A tryptophan stands out in this site on an EAL domain-containing protein from Bacillaceae. Its broad indole ring offers a binder both a flat surface to lean against and an NH group for hydrogen bonding.

The target sequence: MIESEQGLEMYHLFQPIYDVQKWHLVGYEGLLRTMQRINPEESFRIAKKEKRLYELDSRSIHKAFATYQLADDSKGRKKLFLNVFPSTIINPNFLPFIRSIIQENRFMSQQIILEIVESEQINLEKVKMALPELKKLGLKIAVDDFGKGSTSIRMLLELQPDFLKLDRYFVTDLFSNEQKKDVIFSLLNFCEKYNSDLIVEGVEDEISLAILKSLGVKYAQGYLLGKPSLLSRTGVCL

The starting design, a 70-residue minibinder: NTKFLLIESFANVVKPEDREEYRKLLKELKKDYEETGVIDKEKLREFVEKFKDSFDPDTYRLFKRIILGE

Predicted starting complex, target first:
């Protein structure tokens, strides 16, 4: 109602991330949607082609903050994962923008995780150079879709993310794939040693969840644990 | 059976005063399954709903979703 009708009508769904060992909510990932039901990837692709990717990405981030602040759960605030393009991070307007949003929305900055998306080629050196000022604001960093394609071990080493998100590929057919189990276990050990946390995506069945728990996975998201949904007035995603 | 492993994993987040009954009734569900070869869906629902107030509300919602598919 308060939102102007003249721009793209954006909103967000929020998908819960759980600690599956302690069985408590860690926070949510904000996922862009449009009222026109356009695939968000297509919306970003068009914006990039038209050289307006920063404007769309920053507007999406701003709306996600505003939506999350209005949820009833704002005072007991869980972590908020916000997707961001590498080109947005290195844009010189981003630091003043994000600083203003933190100030405007009364977030504790340590609850905000910038999740770096892999949908474009990364200028790793420029991203690495931009992170220190963001971290001084208290923001945390996640690297998305590890093992899907463009995320590499080099990115882990150079960016030193607070969270590493492991692609759903590693959960598919996990029951019968010892090599996937071995890789997950190795990544857990790496993350533990270097003060990073592994988040496993795509948990959709009880067998996979049980195996992940037995390997020592702490953080997970997927349809079994909760689908993306609107936040309620109580801040509970249903 | 995977479902019983998951139910057992929730025991430590059940309120302390309810944990003994939780484990006792879980054992009864396991025994029923071992004798019949199937999980009685009505008994499972009764179990989950009996312990509604034995969890933090957010944890209960997750518990119910995982165990009952709701």
């Amino acid at each position: 109602m308060i939102e102007s009708e003249q721009g793209l009508e954006m909103y967000h769904l929020f998908q819960p991330i759980y600690d599956v060992q302690k069985w408590h909510l860690v926070g949510y990932e904000g996922l862009l949607r449009t009222m026109q039901r356009i695939n968000p990837e297509e919306s970003f692709r068009i914006a990039k082609k038209e050289k307006r990717l920063y404007e769309l990405d920053s507007r999406s981030i701003h709306k996600a903050f505003a939506t999350y602040q209005l949820a009833d759960d704002s005072k007991g605030r869980k972590k908020l994962f916000l997707n961001v393009f590498p080109s947005t991070i290195i844009n010189p307007n981003f630091l003043p923008f994000i600083r203003s949003i933190i100030q405007e929305n009364r977030f504790m900055s340590q609850q905000i995780i910038l999740e770096i998306v892999e949908s474009e080629q990364i200028n790793l050196e420029k991203v690495k150079m931009a992170l220190p000022e963001l971290k001084k604001l208290g923001l945390k960093i996640a690297v998305d879709d590890f093992g899907k394609g463009s995320t590499s071990i080099r990115m882990l080493l150079e960016l030193q993310p607070d969270f590493l998100k492991l692609d759903r590929y590693f959960v598919t057919d996990l029951f019968s794939n010892e090599q996937k189990k071995d890789v997950i276990f190795s990544l857990l050990n790496f993350c533990e040693k270097y003060n990073s946390d592994l988040i496993v995506e795509g948990v959709e069945d009880e067998i996979s969840l049980a195996i992940l728990k037995s390997l020592g996975v702490k953080y997970a998201q997927g349809y079994l644990l909760g689908k993306p949904s609107l936040l309620s007035r109580t801040g509970v995603c249903l | 059976n995977t479902k019983f492993l998951l139910i057992e994993s929730f025991a430590n987040v059940v309120k302390p005063e309810d944990r003994e009954e939780y484990r006792k009734l879980l054992k009864e569900l396991k025994k029923d399954y071992e004798e019949t070869g199937v999980i009685d869906k009505e008994k499972l629902r009764e179990f989950v709903e009996k312990f509604k107030d034995s969890f933090d509300p957010d944890t209960y919602r997750l518990f119910k979703r995982i165990i009952l598919g709701e």

The tryptophan is the target's W23, on a strand. The site also includes Y18, a loop running from Y223 to G226, and a helix bearing E206, I207, L209, A210 and K213. The binder faces this surface with helices 1 and 4.

All structures and binding effects here are computed, and none has been measured. Each mutant is built from and compared with the parent, meaning the best design so far. Its edits are carried forward only if it is predicted to bind better.

## Two alanines

What does V13->A + D58->A do? The mutant is predicted to bind worse, and both edits are dropped.

The binder's V13, on helix 1, rests against the target's W23, whereas alanine only grazes W23 and K22. On helix 4, a faint contact from D58 to the target's V236 becomes an equally faint one to Y18. The binder's S9 also loses its backbone hydrogen bond to W23. Thinner cover over the tryptophan is a plausible cost, though the edits cannot be separated.

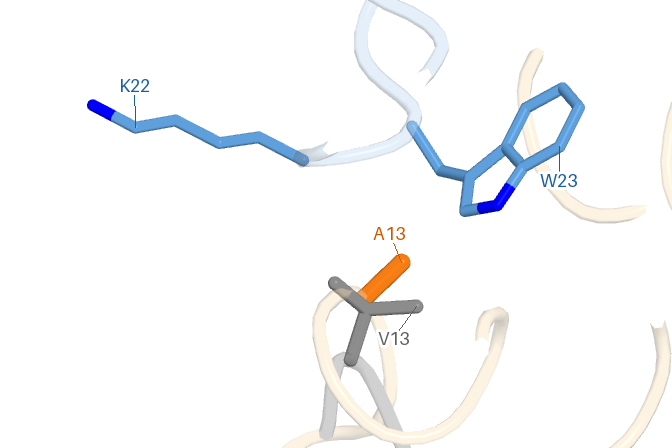
The binder's V13->A beside the target's K22 and W23, with the old side chain gray, the new one orange and target residues blue. Dashes in these pictures mark polar contacts in a single prediction; a bond that most other predictions lack is treated as absent in the text.

## Asparagine and glycine

How does the binder take L6->N + I66->G? The pair is predicted to be severely damaging.

In the parent, L6 lies along the target's helix, touching E206, L209, A210 and K213, while I66 meets the target's W23 and L225. The mutant cannot be placed with confidence. Asparagine is polar and glycine has no side chain, so the likely trouble is a loss of hydrophobic contact on both binding helices.

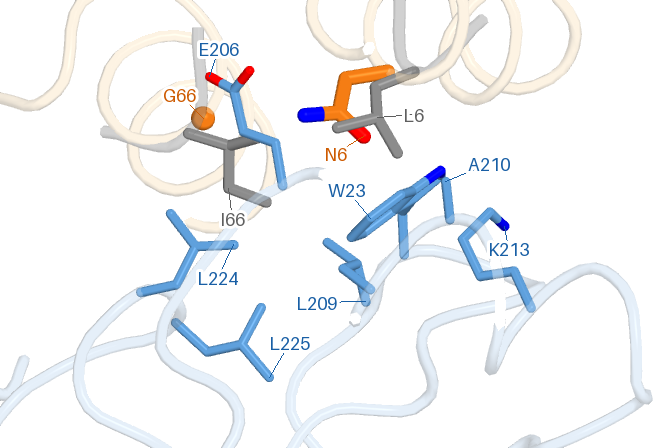
L6->N + I66->G laid onto the parent's pose, with the target's W23, L209, A210 and L225 among the residues shown.

## Glutamate and histidine

Does T2->E + R65->H help? No, this mutant is predicted to bind much worse.

The binder's T2, at the start of helix 1, touches the target's E206 and I207; glutamate meets A210 instead. The binder's R65 hydrogen-bonds to the backbone of the target's Y223 and L224 and lies against G226, but histidine merely rests on L224. Losing those backbone bonds may matter, as may placing a negative charge near E206.

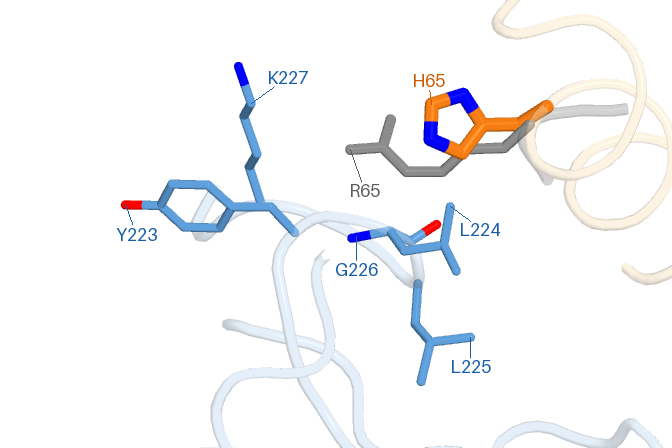
R65->H beside the target's loop from Y223 to K227.

## Positions 6 and 58

What about L6->N + D58->E? Predicted binding is again far worse.

The binder's N6 hydrogen-bonds to the backbone of the target's E206, but gives up leucine's broad contact along that helix. The longer E58 settles against the target's V236, and the binder's S9 gains a hydrogen bond to K213 while losing its backbone bond to W23. The new polar contacts seem a poor trade for the leucine, although E58 may share the blame.

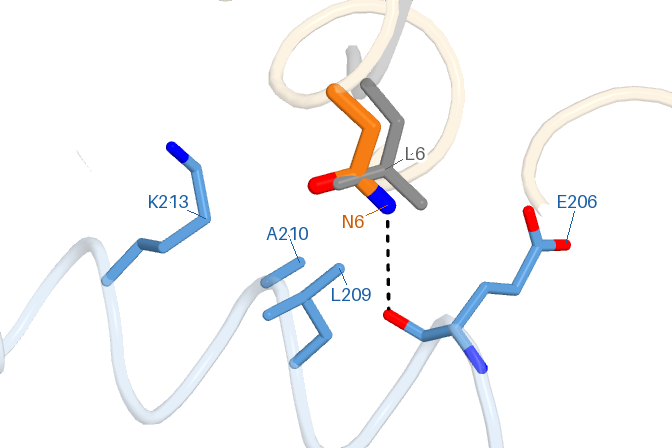
L6->N with the target's E206, L209, A210 and K213.

## Aromatics at 10 and 61

Is F10->Y + R61->F an improvement? It is predicted to bind worse than the parent.

Both positions keep their partners on the target: Y10 still touches W23, and F61 touches V236 as arginine did. The binder even gains a salt bridge from D58 to the target's K78, though the S9 backbone bond to W23 goes. These contacts do not clearly explain the decline.

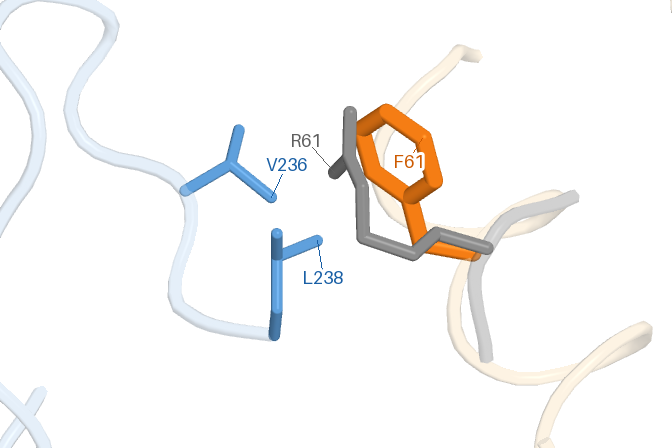
R61->F near the target's V236 and L238.

## Tyrosine and glutamate

What happens with F10->Y + R65->E? The combination is predicted to be highly damaging.

No reliable pose emerges. Tyrosine at the binder's position 10 could still reach the target's W23 in the previous mutant, so suspicion falls on position 65. Arginine donates hydrogen bonds to the backbone of the target's loop, and a carboxylate cannot donate to carbonyl oxygens.

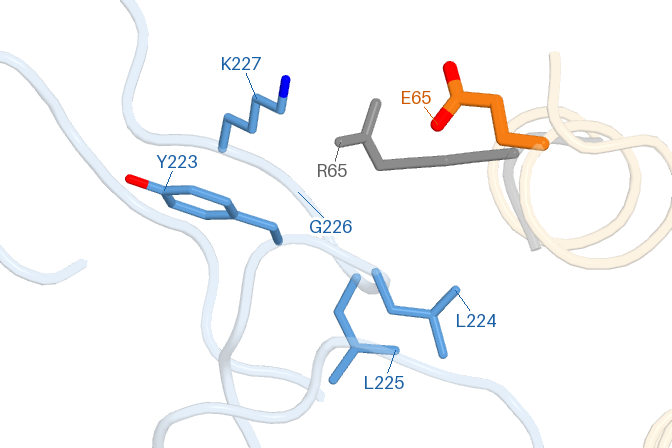
R65->E next to the target's Y223, L224, L225, G226 and K227.

## Hydrophobics on helix 1

How does T2->F + F10->I fare? This one is predicted to bind worse.

The binder's F2 reaches the target's F175, I207 and A210, leaving E206 behind. Its I10 still contacts the target's W23, but neighboring S9 loses all hydrogen bonding to that residue. Perhaps the reshaped helix face sits less well against the tryptophan, and the extra hydrophobic contact cannot compensate.

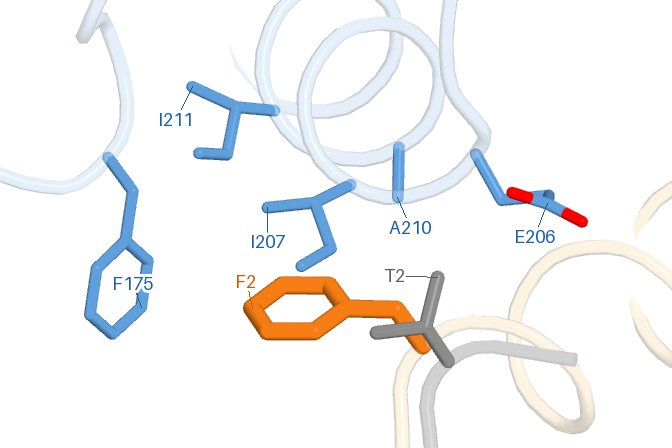
T2->F among the target's F175, E206, I207, A210 and I211.

## Polar residues on helix 4

Can the binder accommodate D58->N + I66->S? Apparently not, as it is predicted to bind far worse.

The model finds no trustworthy placement. The binder's D58 only brushes the target in the parent, whereas I66 sits against the target's W23 and L225. A small hydroxyl side chain is a poor match for that nonpolar patch, making serine the likelier culprit.

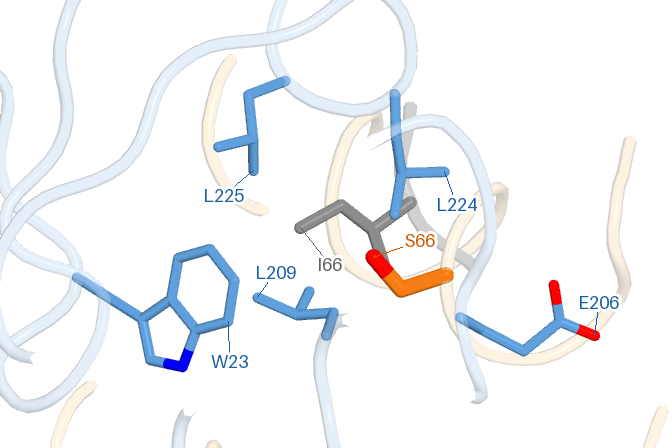
I66->S with the target's W23, L209, L224 and L225.

## Positions 10 and 62

What follows from F10->Y + L62->I? Though conservative on paper, the edits are predicted to be very damaging.

The binder's L62 nestles among the target's Y18, W23 and L225, and F10 also touches W23. The mutant's pose is too uncertain to read. Isoleucine has leucine's volume in a different shape, which might fit this spot poorly, but the tyrosine could contribute too.

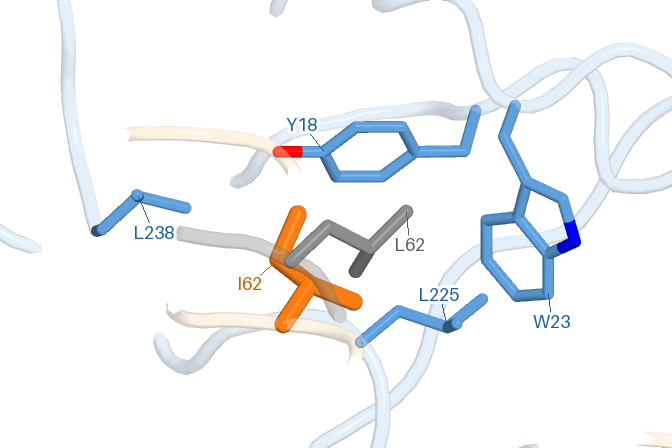
L62->I among the target's Y18, W23, L225 and L238.

## Arginine and alanine

Where does T2->R + S9->A lead? It leads to a mutant predicted to bind much worse.

The binder's S9 hydrogen-bonds to the target's W23, and alanine lacks its hydroxyl. Arginine at position 2 might be expected to pair with the target's E206, but no dependable pose appears to support that. The missing hydroxyl or the added bulk could be responsible.

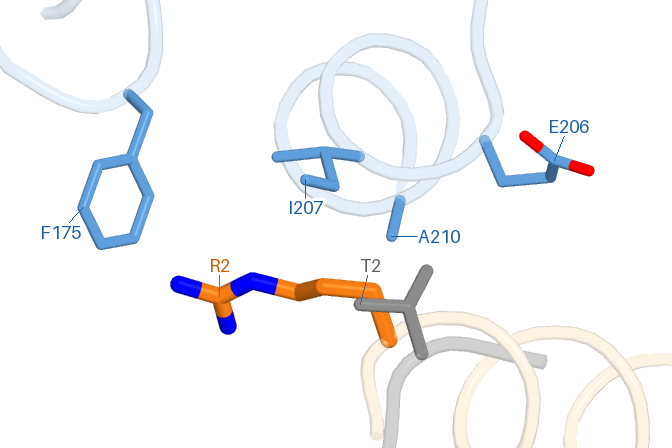
T2->R near the target's F175, E206, I207 and A210.

## Methionine and tyrosine

Does V13->M + R65->Y pay off? Predicted binding is far worse than the parent's.

Methionine lengthens the binder side chain beside the target's W23, and tyrosine puts a rigid ring where arginine bonds to the backbone of the target's Y223 and L224. With the binder's placement uncertain, crowding at either spot is only a guess.

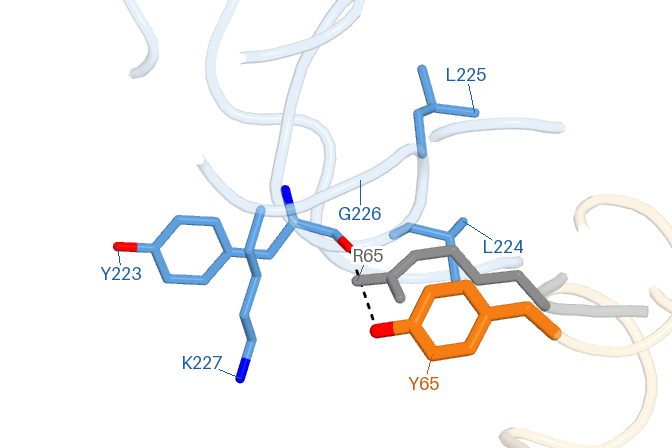
R65->Y alongside the target's Y223 to K227.

## Aliphatic swaps

And V13->I + I66->L? Despite their similar chemistry, these replacements are predicted to be severely damaging.

Both binder positions touch the target's W23 in the parent, and I66 also meets L225. The mutant yields no convincing pose. Since both residues stay hydrophobic, the result suggests that side-chain shape matters around the tryptophan.

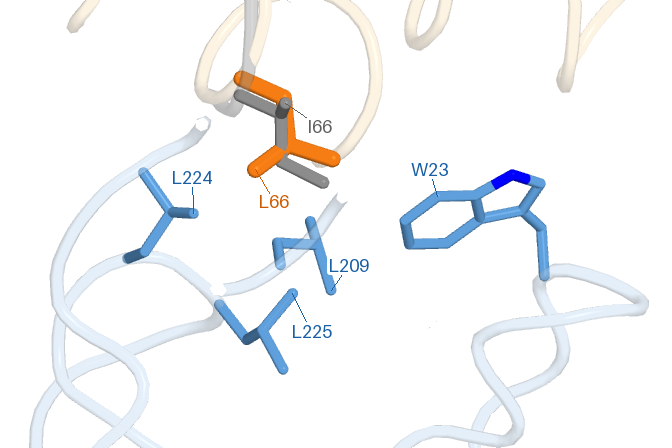
I66->L with the target's W23, L209, L224 and L225.

## Threonine and arginine

What comes of L6->T + I66->R? The mutant is predicted to bind worse.

The binder adopts a different pose, in which neither T6 nor R66 keeps a consistent contact with the target. Removing the leucine from the target's helix and putting a charge at the W23 and L225 patch probably undermines the original arrangement. The starting design remains the parent.

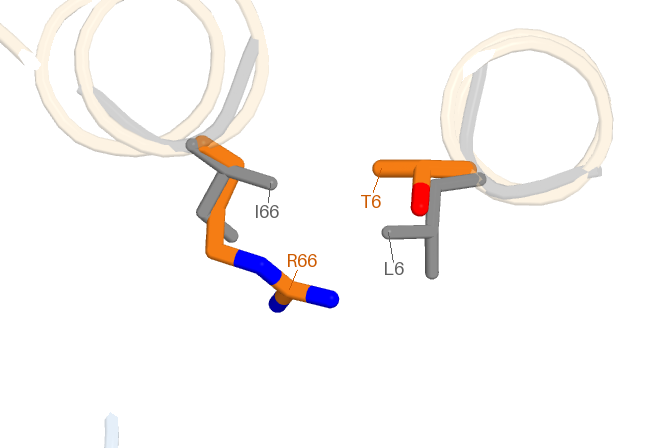
L6->T + I66->R, with the old binder laid onto the new pose and no target residue close enough to be drawn.

## Two isoleucines

How do S9->I + D58->I play out? Together they are predicted to be strongly damaging.

Both edits replace a polar binder residue with a branched hydrocarbon, and the complex cannot be modelled confidently. Like alanine earlier, isoleucine at position 9 cannot supply serine's side-chain hydrogen bond to the target's W23. That shared loss is suggestive, although each mutant carries a second edit.

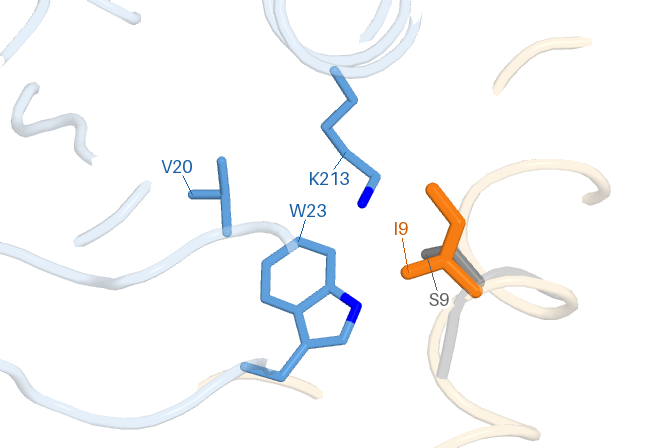
S9->I laid onto the parent's pose, near the target's V20, W23 and K213.

## Valine and serine

What is the effect of L62->V + R65->S? This mutant is predicted to bind better, and it becomes the parent.

The binder's V62 keeps leucine's contacts with the target's Y18, W23 and L225. Its S65 retains a hydrogen bond to the L224 backbone while giving up Y223 and G226. Nearby, the binder's D58 gains a backbone hydrogen bond to the target's Y18 and a contact with L25, and T59 now leans on W23.

Two smaller side chains may let helix 4 settle closer, which could explain why valine and serine succeed where larger replacements do not. Neither edit can be credited alone. The S9 backbone bond to W23 disappears here too, so it seems dispensable.

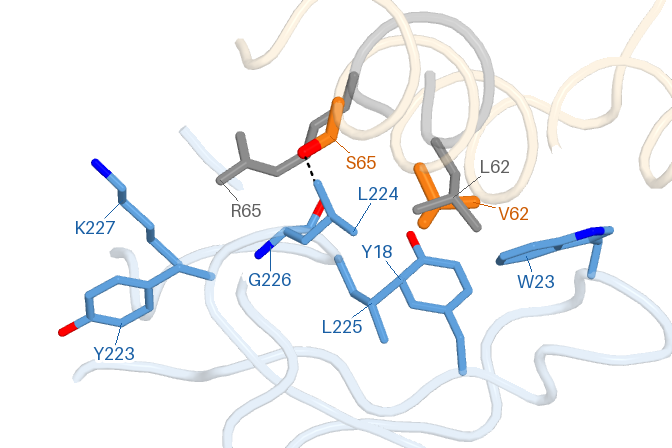
L62->V + R65->S with the target's Y18, W23 and the loop from Y223 to K227.

## Alanine and methionine

What does T2->A + F63->M do to the new parent? The pair is predicted to be advantageous, and both edits are kept.

In this parent the binder's T2 touches only the target's E206, while alanine touches both E206 and I207. A small side chain may fit here more easily than the glutamate, phenylalanine or arginine tried earlier. Neither F63 nor M63 makes a lasting target contact, so any effect of that edit is probably indirect. The contacts do not reveal which edit matters more.

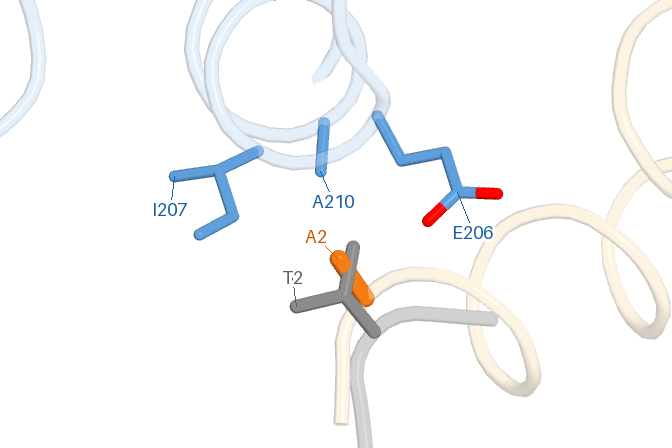
T2->A beside the target's E206, I207 and A210.

## The resulting design

The best design overall carries T2->A + L62->V + F63->M + R65->S. It has a confidently modelled interface and is predicted to bind far better than the start.

Its sequence: NAKFLLIESFANVVKPEDREEYRKLLKELKKDYEETGVIDKEKLREFVEKFKDSFDPDTYRVMKSIILGE

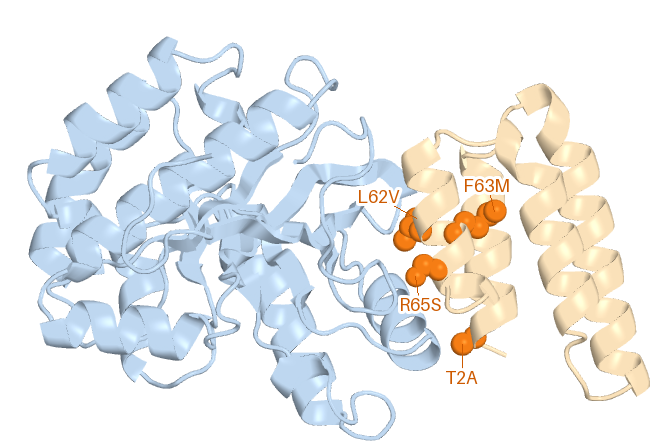
The whole final complex, with the target pale blue, the binder pale orange and the side chains that differ from the start as orange spheres.

## What this target wants

The predictions favor a binder that surrounds the target's W23 with well-fitted hydrophobic side chains: F10 and V13 from helix 1, and V62 and I66 from helix 4, the latter pair also reaching the target's L225. Hydrogen bonds to W23 from the binder's S9 and T59 complete that arrangement.

Along the target's helix, they favor a leucine at binder position 6 and a small residue at position 2, with K3 forming a salt bridge to the target's E206. On helix 4, the preferred combination pairs V62 with a small hydrogen-bonding residue, S65, facing the target's L224 backbone. The binder's D58 meets the target's Y18, L25 and K78.

Because all edits come in pairs, the warnings for single positions are inferences. The predictions disfavor polar residues at binder positions 6 and 66, loss of the hydroxyl at 9, large side chains at 2, and rings or a negative charge at 65. Even swaps between similar hydrophobic residues around the target's W23 can be predicted to bind much worse, so shape deserves as much attention as chemistry.